# Fitting a helical minibinder to a BioF2-like acetyltransferase domain

A proline sat in the middle of the site, on a strand, with nonpolar side chains to one side and charged ones to the other. It belonged to our target, a BioF2-like acetyltransferase domain-containing protein, and facing it was a minibinder of 63 residues. Every structure and binding effect here was inferred by computation, and none was measured.

The target sequence: MDKSYLQCVSWANHRDRLKEPITRIGNTANEPNLFKEIDKACSNEWAFLFVAPDGFVVLRPRSQMKHEYIQVCVASCHGGDAINRYLYHIIRLAKCGRASFIEFSTARKGFNKVAPAYGWRRFCVRDGLVVWRHFLEVCKA

The starting binder: MIDEREREFVFLFRRAIIYLQQVEKGVKDEKEILKIVKEELKEANERQEKKFGPSNIFEKYFK

Here is the predicted structure of the unmutated complex.
């Protein structure tokens, strides 16, 4: 079996170096409180930091309206398109946790063109960002 | 600030992370870990359905 190259790591050990890149991502997406919210969630162990040699992702298990899902709070990597670069590993984690879908929001123009190839479905617009969901296979057993 | 159902899910997700890390380190056989995780998640699902009612996300998003 292939090893996951996303490794769950301590938020406390990485938060100082991640503050600037997460703040930049938030400002680009008109989410000026992004780092503050991620810091709060990770410090309370509601969300989890994963790192790779070329980037990072923060995942937050959520339960809303009787649905369990994984929110991708932020993803960044060399070369861009981190959400799709790490998608296999995020799906593996979400399936193991029995989430029903993965969700993220983006201001990325043109994501509609790549979404079908990766299995993303548009859900809504929230605060100026398009919300995308990737539904997980239920009957794989 | 997060509710009880979400707290249970966070706990289960954390356990899933730990089990997959054990597989990646070669401490346990992946087939054995996946079997244990599937059974624990099935039991947790049944408990959540008893407490909170059924969760059928596919019907919501396909209707």
């Amino acid at each position: 079996m292939d090893k996951s190259y996303l490794q769950c790591v301590s938020w406390a050990n990485h938060r100082d170096r991640l503050k600037e890149p997460i703040t930049r991502i938030g400002n680009t997406a008109n989410e000026p409180n992004l780092f503050k919210e991620i810091d709060k969630a990770c410090s309370n162990e509601w969300a989890f930091l994963f790192v790779a040699p070329d980037g990072f992702v923060v995942l937050r298990p959520r339960s809303q309206m009787k649905h369990e899902y994984i929110q991708v709070c932020v993803a960044s990597c060399h070369g861009g398109d981190a959400i799709n670069r790490y998608l296999y590993h995020i799906i593996r984690l979400a399936k193991c946790g029995r989430a029903s879908f993965i969700e993220f929001s983006t201001a990325r123009k043109g994501f509609n063109k790549v979404a079908p190839a990766y299995g993303w479905r548009r859900f809504c617009v929230r605060d100026g960002l398009v919300v995308w969901r990737h539904f997980l296979e239920v009957c794989k057993a | 600030m997060i509710d009880e159902r979400e707290r249970e899910f966070v706990f289960l997700f954390r356990r899933a992370i730990i089990y997959l890390q054990q597989v990646e380190k070669g401490v346990k056989d992946e087939k054995e870990i996946l079997k244990i995780v599937k059974e624990e998640l099935k039991e947790a699902n049944e408990r959540q359905e008893k407490k909170f009612g059924p969760s059928n996300i596919f019907e919501k998003y396909f209707k």

That proline was the target's Pro61. The binder's first helix lay across it, touching it with Phe9, Val10 and Phe13, while the second and third helices made more scattered contacts. In each round, a script made two replacements in the current lead, meaning the best design up to that point, and the variant was compared with that lead. Replacements were carried forward only when the variant took over.

## The first helix along the central strands

Round 1 was F9V/N45W. On the first helix, Phe9 had rested against target Pro61, Arg62, Glu68, Tyr69, Ile70 and Ala99; on the second, Asn45 had grazed target Arg98. Predicted binding was much weaker. The variant could not be placed reliably. Valine may be too short to cover that surface, although the new tryptophan could also have been responsible.

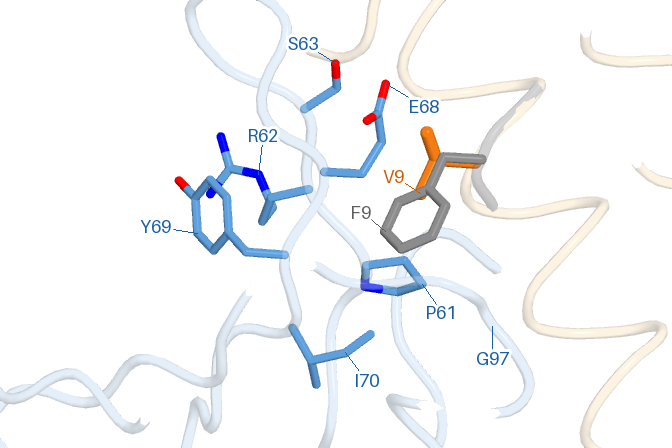
F9V is shown with the old side chain in gray, the new one in orange, and target residues including Pro61, Glu68 and Ile70 in blue. These views use one predicted model apiece and draw its polar contacts as dashes; the text goes by what most predictions agree on, which may be fewer bonds.

Round 2, F9H/Q21L, changed the same ring together with Gln21, a first-helix residue lightly touching target Cys8. This variant was far inferior by the score, and its position was uncertain. Histidine keeps a flat ring but adds polarity, which may suit the target's proline and isoleucine poorly. Its effect was not separated from the leucine's.

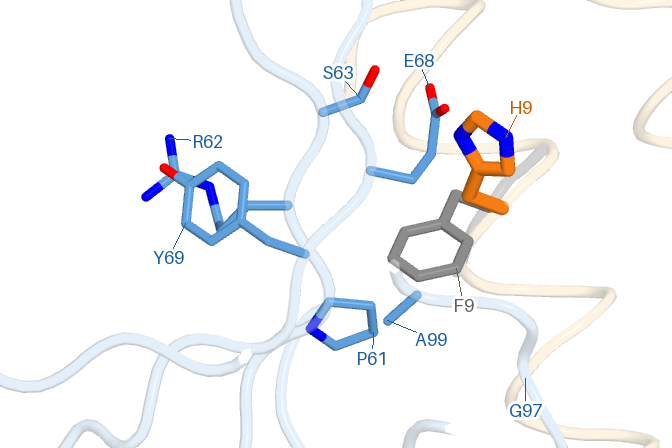
F9H is laid onto the earlier pose, beside target Pro61, Arg62 and Tyr69.

In round 3, E6D/I57V trimmed two side chains. Glu6 had formed salt bridges with target Arg60 and Arg62 and a hydrogen bond to the backbone of target Ser63, while Ile57, on the third helix, had leaned on target His67 and Phe101. The modelled interaction got much weaker, leaving no dependable arrangement to inspect. Aspartate keeps the charge, so lost reach is one possible cause, and lost packing at position 57 is another.

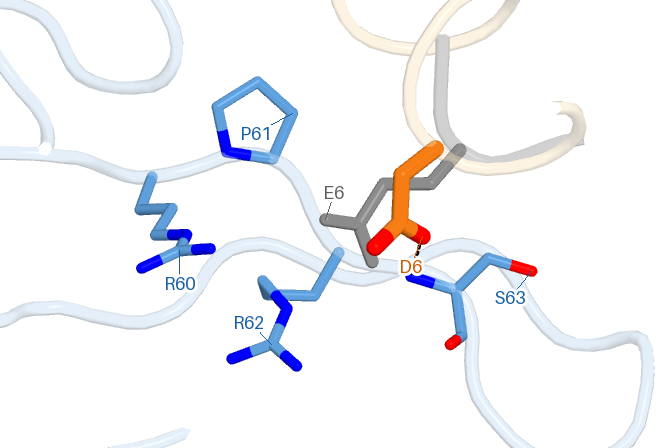
E6D appears next to target Arg60, Arg62 and Ser63.

## The second helix and the tail

Round 4 brought L41V/F62W. The second helix's Leu41 had touched target Gly97 and Arg98, and the tail's Phe62 had touched target Arg121. Predicted binding was essentially unchanged, so the starting design stayed. Both new side chains settled against target Arg98, suggesting some freedom along this edge.

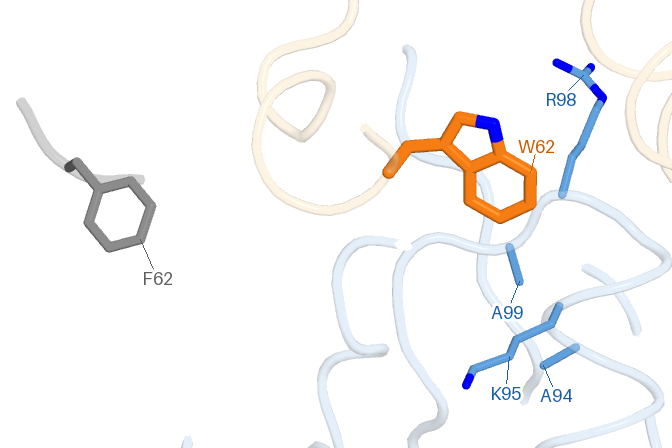
F62W is seen near target Lys95 and Arg98, with the old binder laid onto the new pose.

Round 5 was Q21E/F52L. Gln21 had brushed target Cys8, and Phe52, at the end of the second helix, had made a backbone hydrogen bond to target Lys66. Predicted binding was improved, and this became the current lead. Glu21 still only brushed that cysteine, and Leu52 had no lasting partner. The binder shifted, and its Arg5 lost hydrogen bonds to target Ser63 and Lys66. These contacts do not explain the gain.

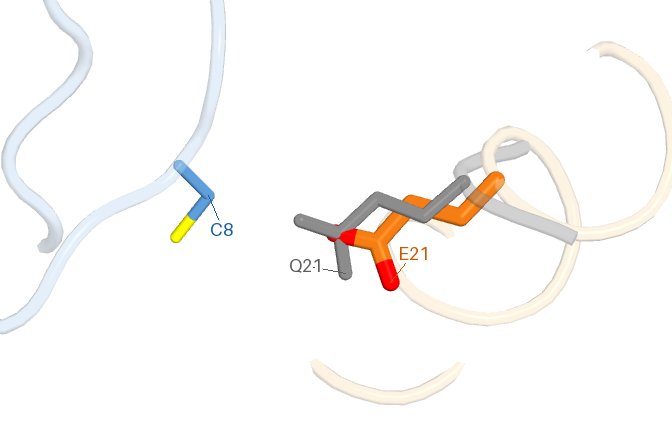
Q21E is shown beside target Cys8.

In round 6, D3S/L52F changed Asp3 in the opening loop and put phenylalanine back at 52. Neither outgoing residue had held a steady contact. The variant was about level by the score and was not kept. Phe52 grazed target Lys66, and binder Arg5 regained its hydrogen bond to target Ser63. This hinted that leucine had not been essential to the preceding gain.

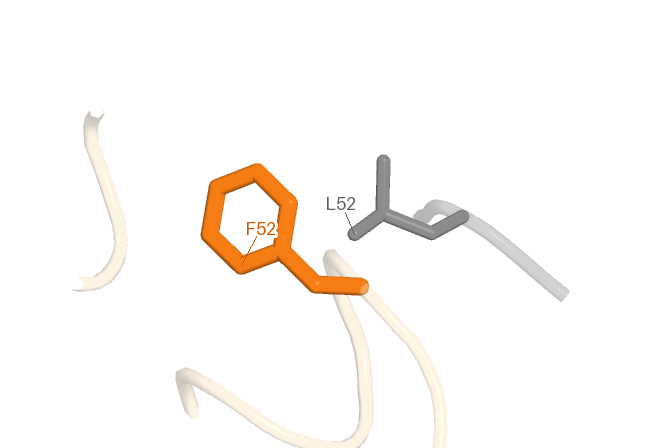
L52F is shown with no target residue close enough to draw.

## The nonpolar pocket and its borders

Round 7 tried F13Y/V23I, both on the first helix. Phe13 had occupied a pocket lined by target Phe48, Leu59, Pro61, Ile70 and Leu93, and Val23 had just reached target Arg92. Predicted binding was sharply reduced. In a shifted pose, Tyr13 hydrogen-bonded to the backbone of target Ala94 and Ala99 but left target Phe48 and Leu59, and binder Phe9 lost target Ile70. The new hydrogen bonds apparently did not repay the lost packing, though Ile23 may have contributed.

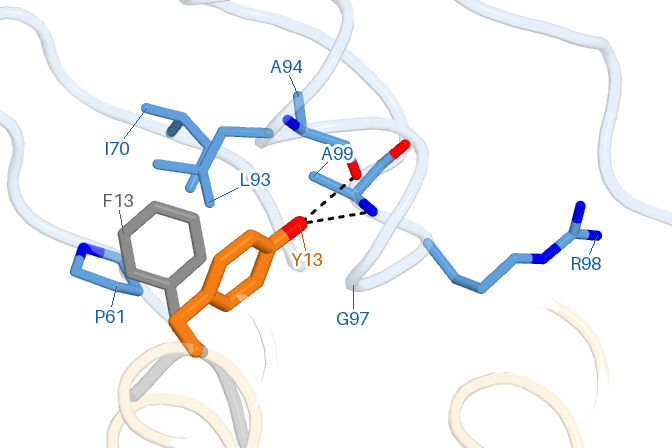
F13Y sits among target Pro61, Ile70, Leu93, Ala94 and Ala99.

Next came round 8, I33L/F58V. Ile33, on the second helix, had touched target Cys96; Phe58, on the third, had no regular target partner. The result was inferior by the score. Leu33 kept the cysteine contact and Val58 made none, so the interface offered no explanation. The binder's own packing may have suffered.

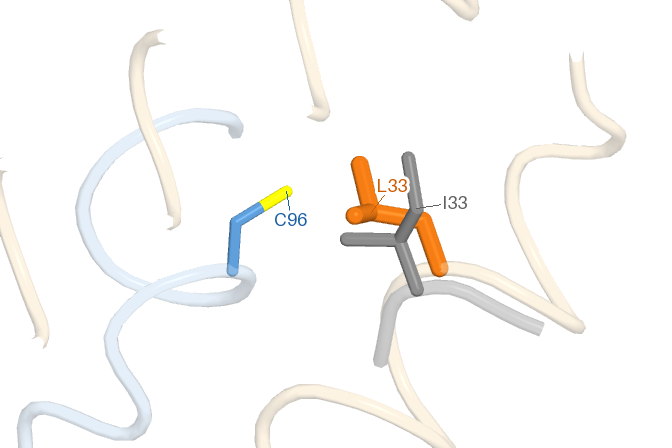
I33L is drawn with target Cys96.

Round 9, F13K/L20Q, replaced the pocket phenylalanine and Leu20, which had lain against target Arg92, Leu93 and Cys96. The modelled interaction got far weaker, with no trustworthy placement. Burying a charge or an amide without a partner is costly, so either replacement could have done the damage.

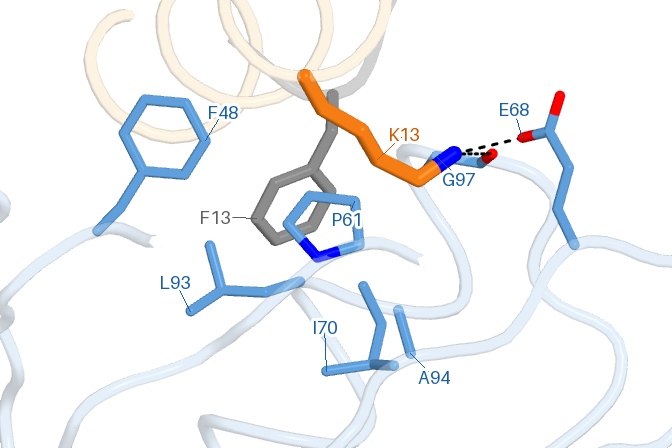
F13K is shown with target Phe48, Pro61, Ile70 and Leu93.

Round 10 was R14D/A16Q, again on the first helix. Arg14 had paired with target Glu45 and rested on target Phe48, while Ala16 had sat against target Cys96. Predicted binding was greatly reduced, and no convincing complex emerged. Aspartate might have repelled the glutamate, and glutamine might have crowded the cysteine.

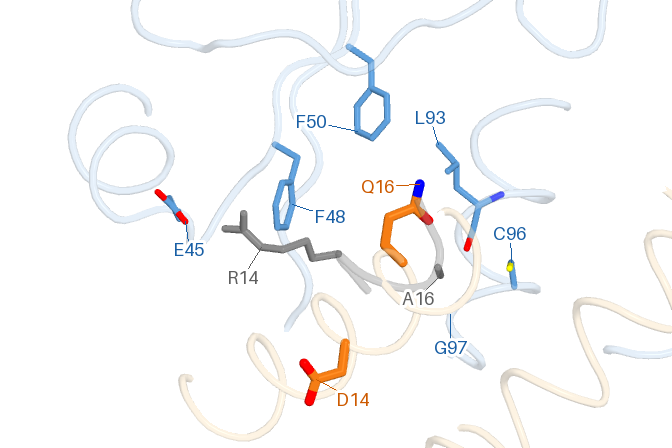
R14D/A16Q is laid onto the earlier pose, near target Glu45, Phe48 and Cys96.

In round 11, E6Y/F9Y replaced the glutamate bridging target Arg60 and Arg62 and the ring covering target Pro61 and Ile70. By the score, the pair was far inferior. The binder's position was again unresolved. Plausibly, the missing negative charge, the added bulk or a poorly accommodated hydroxyl was to blame.

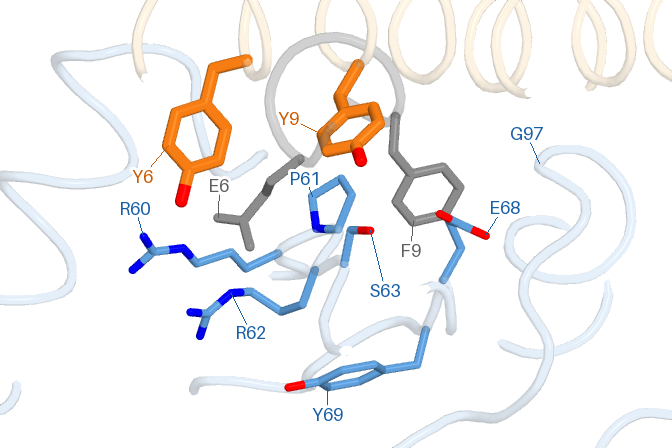
E6Y/F9Y is laid onto the earlier pose, alongside target Arg60, Pro61, Arg62 and Glu68.

## The flanking helices and the central face

Round 12 was L34E/E59K. Leu34, on the second helix, had contacted target Lys95 and Cys96, whereas Glu59, on the third, had no consistent contact. Predicted binding was much stronger, and both replacements joined the current lead.

Neither new residue engaged the target steadily. Farther along the second helix, however, Arg47 gained a salt bridge with target Glu45, and Gln48 a hydrogen bond to the backbone of target Asn44. Meanwhile, binder Glu6 lost its bridge to target Arg60, and binder Arg15 approached the like-charged target Arg98. The pair may have acted indirectly, favoring a different placement of the second helix, but neither can be credited alone.

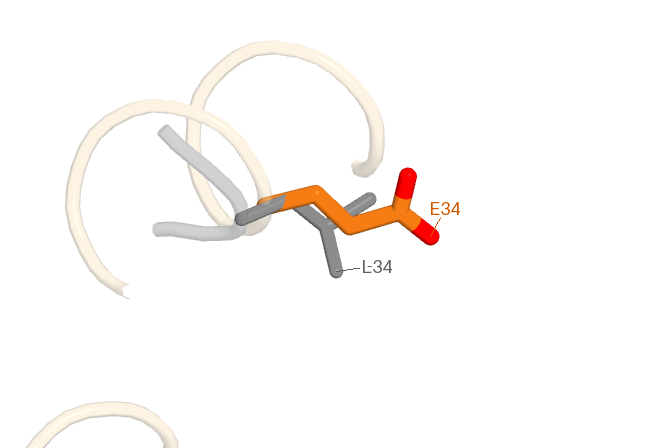
L34E is shown with the old binder laid onto the new pose and no target residue near enough to draw.

Round 13, F13W/L52K, changed the ring in the pocket and Leu52, which by now skimmed target Trp46. The modelled interaction got weaker. Trp13 kept the pocket contacts, added target Phe50 and Gly97, and hydrogen-bonded to the backbone of target Leu93; Lys52 grazed target Asn44 and Trp46. Yet binder Arg5 lost its bridge to target Glu68, and binder Phe9 lost target Tyr69. The larger ring may have gained contacts at its neighbors' expense.

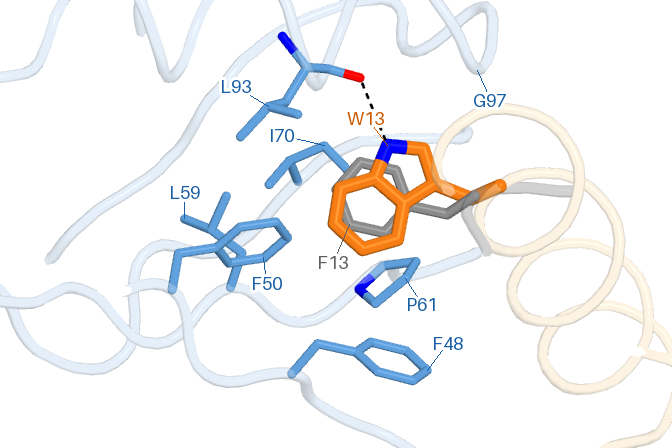
F13W is surrounded by target Phe48, Phe50, Leu59, Ile70 and Leu93.

In round 14, A16F/Q48R replaced the alanine against target Cys96 and the glutamine bonded to target Asn44. The variant was far inferior by the score. Phe16 reached target Leu93 and Cys96, but Arg48 found no stable partner, and binder Phe13 came away from target Leu59. Bulk at 16 may have propped the helix up, and the missing hydrogen bond could have mattered too.

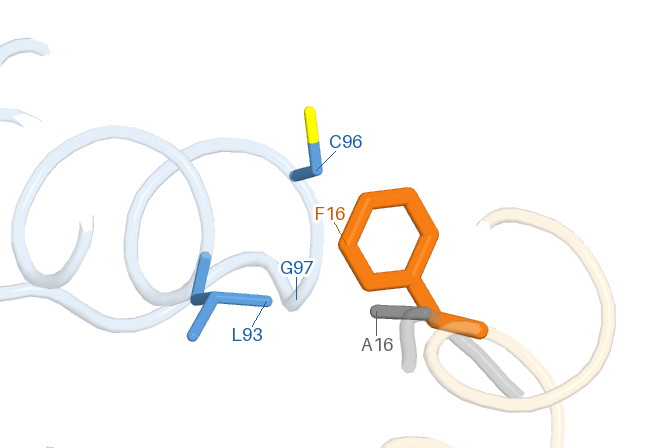
A16F faces target Leu93, Cys96 and Gly97.

Round 15 was R5I/F13D. Arg5 had hydrogen-bonded to target Ser63 and Lys66 and paired with target Glu68, and Phe13 had filled the pocket. Predicted binding was far weaker, without a credible bound structure. A carboxylate in nonpolar surroundings is a likely cause, perhaps compounded by removing the arginine's polar contacts.

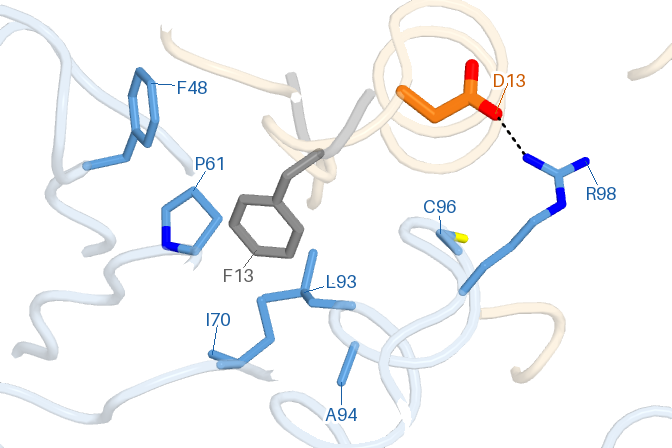
F13D is shown amid target Phe48, Pro61, Ile70 and Leu93.

## The rim around target Trp46 and the adjoining strands

Round 16 combined K51R/L52F. Lys51 had hydrogen-bonded to the backbone of target Ser43, and Leu52 had only skimmed target Trp46. This variant was superior by the score and became the current lead. Arg51 kept the backbone bond and added packing and a hydrogen bond with target Asn44. Phe52 lay against target Asn44 and Trp46, and binder Glu6 recovered its bridge to target Arg60.

Arginine offers more hydrogen-bonding groups than lysine, and phenylalanine a broader face than leucine. L52F had brought no gain alongside D3S in round 6, so the benefit here may have come from the arginine, or from the second helix now lying along this rim.

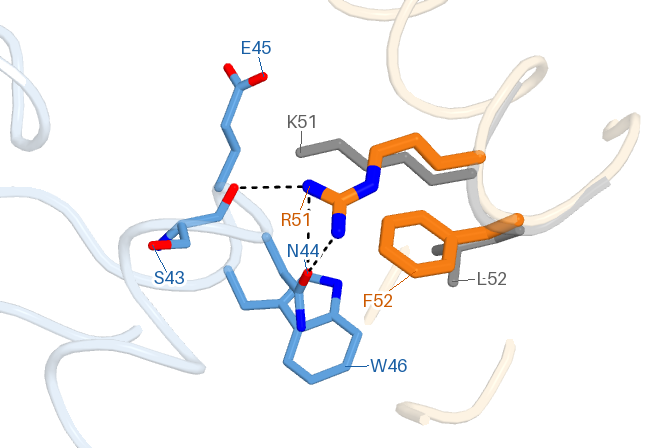
K51R/L52F appears beside target Ser43, Asn44, Glu45 and Trp46.

Round 17, E6K/F52Y, reversed the charge facing target Arg60 and Arg62 and added a hydroxyl to the ring on target Asn44 and Trp46. Predicted binding was reduced. Lys6 made neither salt bridge. Tyr52 hydrogen-bonded to target Trp46, while binder Arg51 traded its hydrogen bonds for a bridge to target Glu45. Either charge repulsion or the rearranged rim could account for the decline.

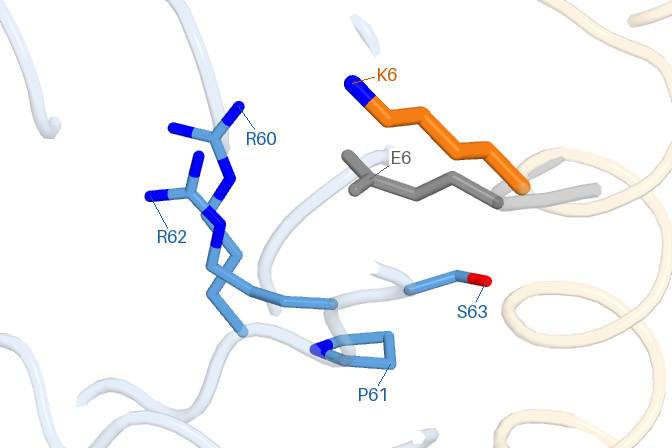
E6K is drawn with target Arg60, Arg62 and Ser63.

In round 18 came I17Y/F52H. The first helix's Ile17 had touched target Cys8, Phe48, Phe50 and Leu93, and Phe52 had covered target Asn44 and Trp46. The modelled interaction got weaker. Tyr17 lost the leucine contact, His52 hydrogen-bonded to target Trp46, and binder Glu6 lost target Arg60. Binder Arg51 again gave up its hydrogen bonds for target Glu45, suggesting that polar rings at 52 disturb their neighbor, although neither ring was tested alone.

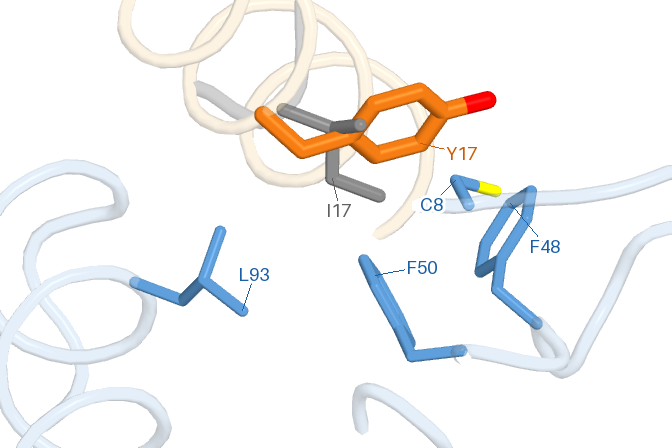
I17Y lies near target Cys8, Phe48, Phe50 and Leu93.

Round 19, F13I/R14M, replaced the pocket ring and the arginine that contacted target Glu45 and Phe48. Predicted binding was about the same, and the current lead stood. Ile13 touched target Phe48, Pro61, Ile70 and Gly97, and Met14 stayed on target Phe48 without the salt bridge. In this pairing at least, the pocket seemed to need nonpolar character more than an aromatic ring.

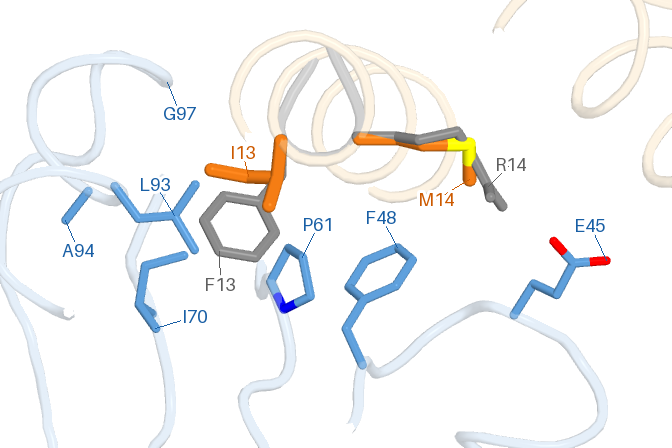
F13I/R14M is shown with target Glu45, Phe48, Pro61 and Ile70.

## The interface as a whole

The best design was the one from round 16, far superior to the start by the score. It carried Q21E/L34E/K51R/E59K, with position 52 back at its original phenylalanine.

Its sequence: MIDEREREFVFLFRRAIIYLEQVEKGVKDEKEIEKIVKEELKEANERQEKRFGPSNIFKKYFK

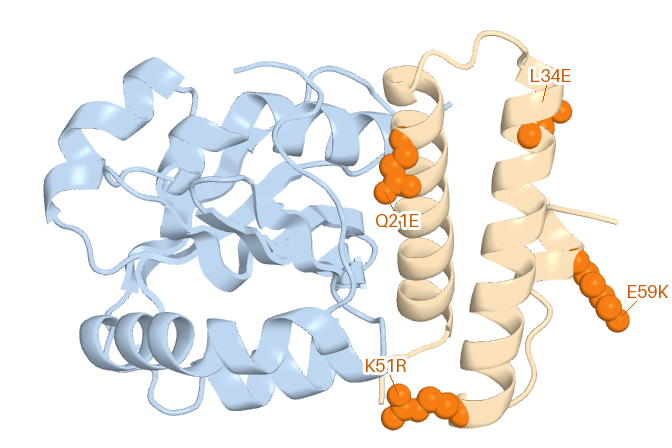
The final complex is shown with the target in pale blue, the binder in pale orange, and the side chains that differ from the start as orange spheres.

So what did this target want? Because replacements came in pairs, each preference is an inference. The predictions favored a nonpolar stripe along the binder's first helix: Phe9 and Val10 over target Pro61, phenylalanine or possibly isoleucine at 13, a small Ala16, and aliphatic Ile17 and Leu20. Beside that stripe they favored complementary charges, with binder Glu6 reaching target Arg60 and Arg62, and binder Arg5 meeting target Glu68.

On the second helix, they favored long polar side chains, Arg47, Gln48 and Arg51, along target Ser43 to Glu45, with binder Phe52 against target Trp46. Positions with no steady contact seemed to matter too, since the largest predicted gain came with binder Glu34 and Lys59.

The predictions disfavored variants with a smaller or more polar residue at 9, a charge or a larger ring at 13, bulk at 16, or anything tried in place of glutamate at 6. Nor did they reward an extra hydrogen bond that came at the cost of the surrounding contacts.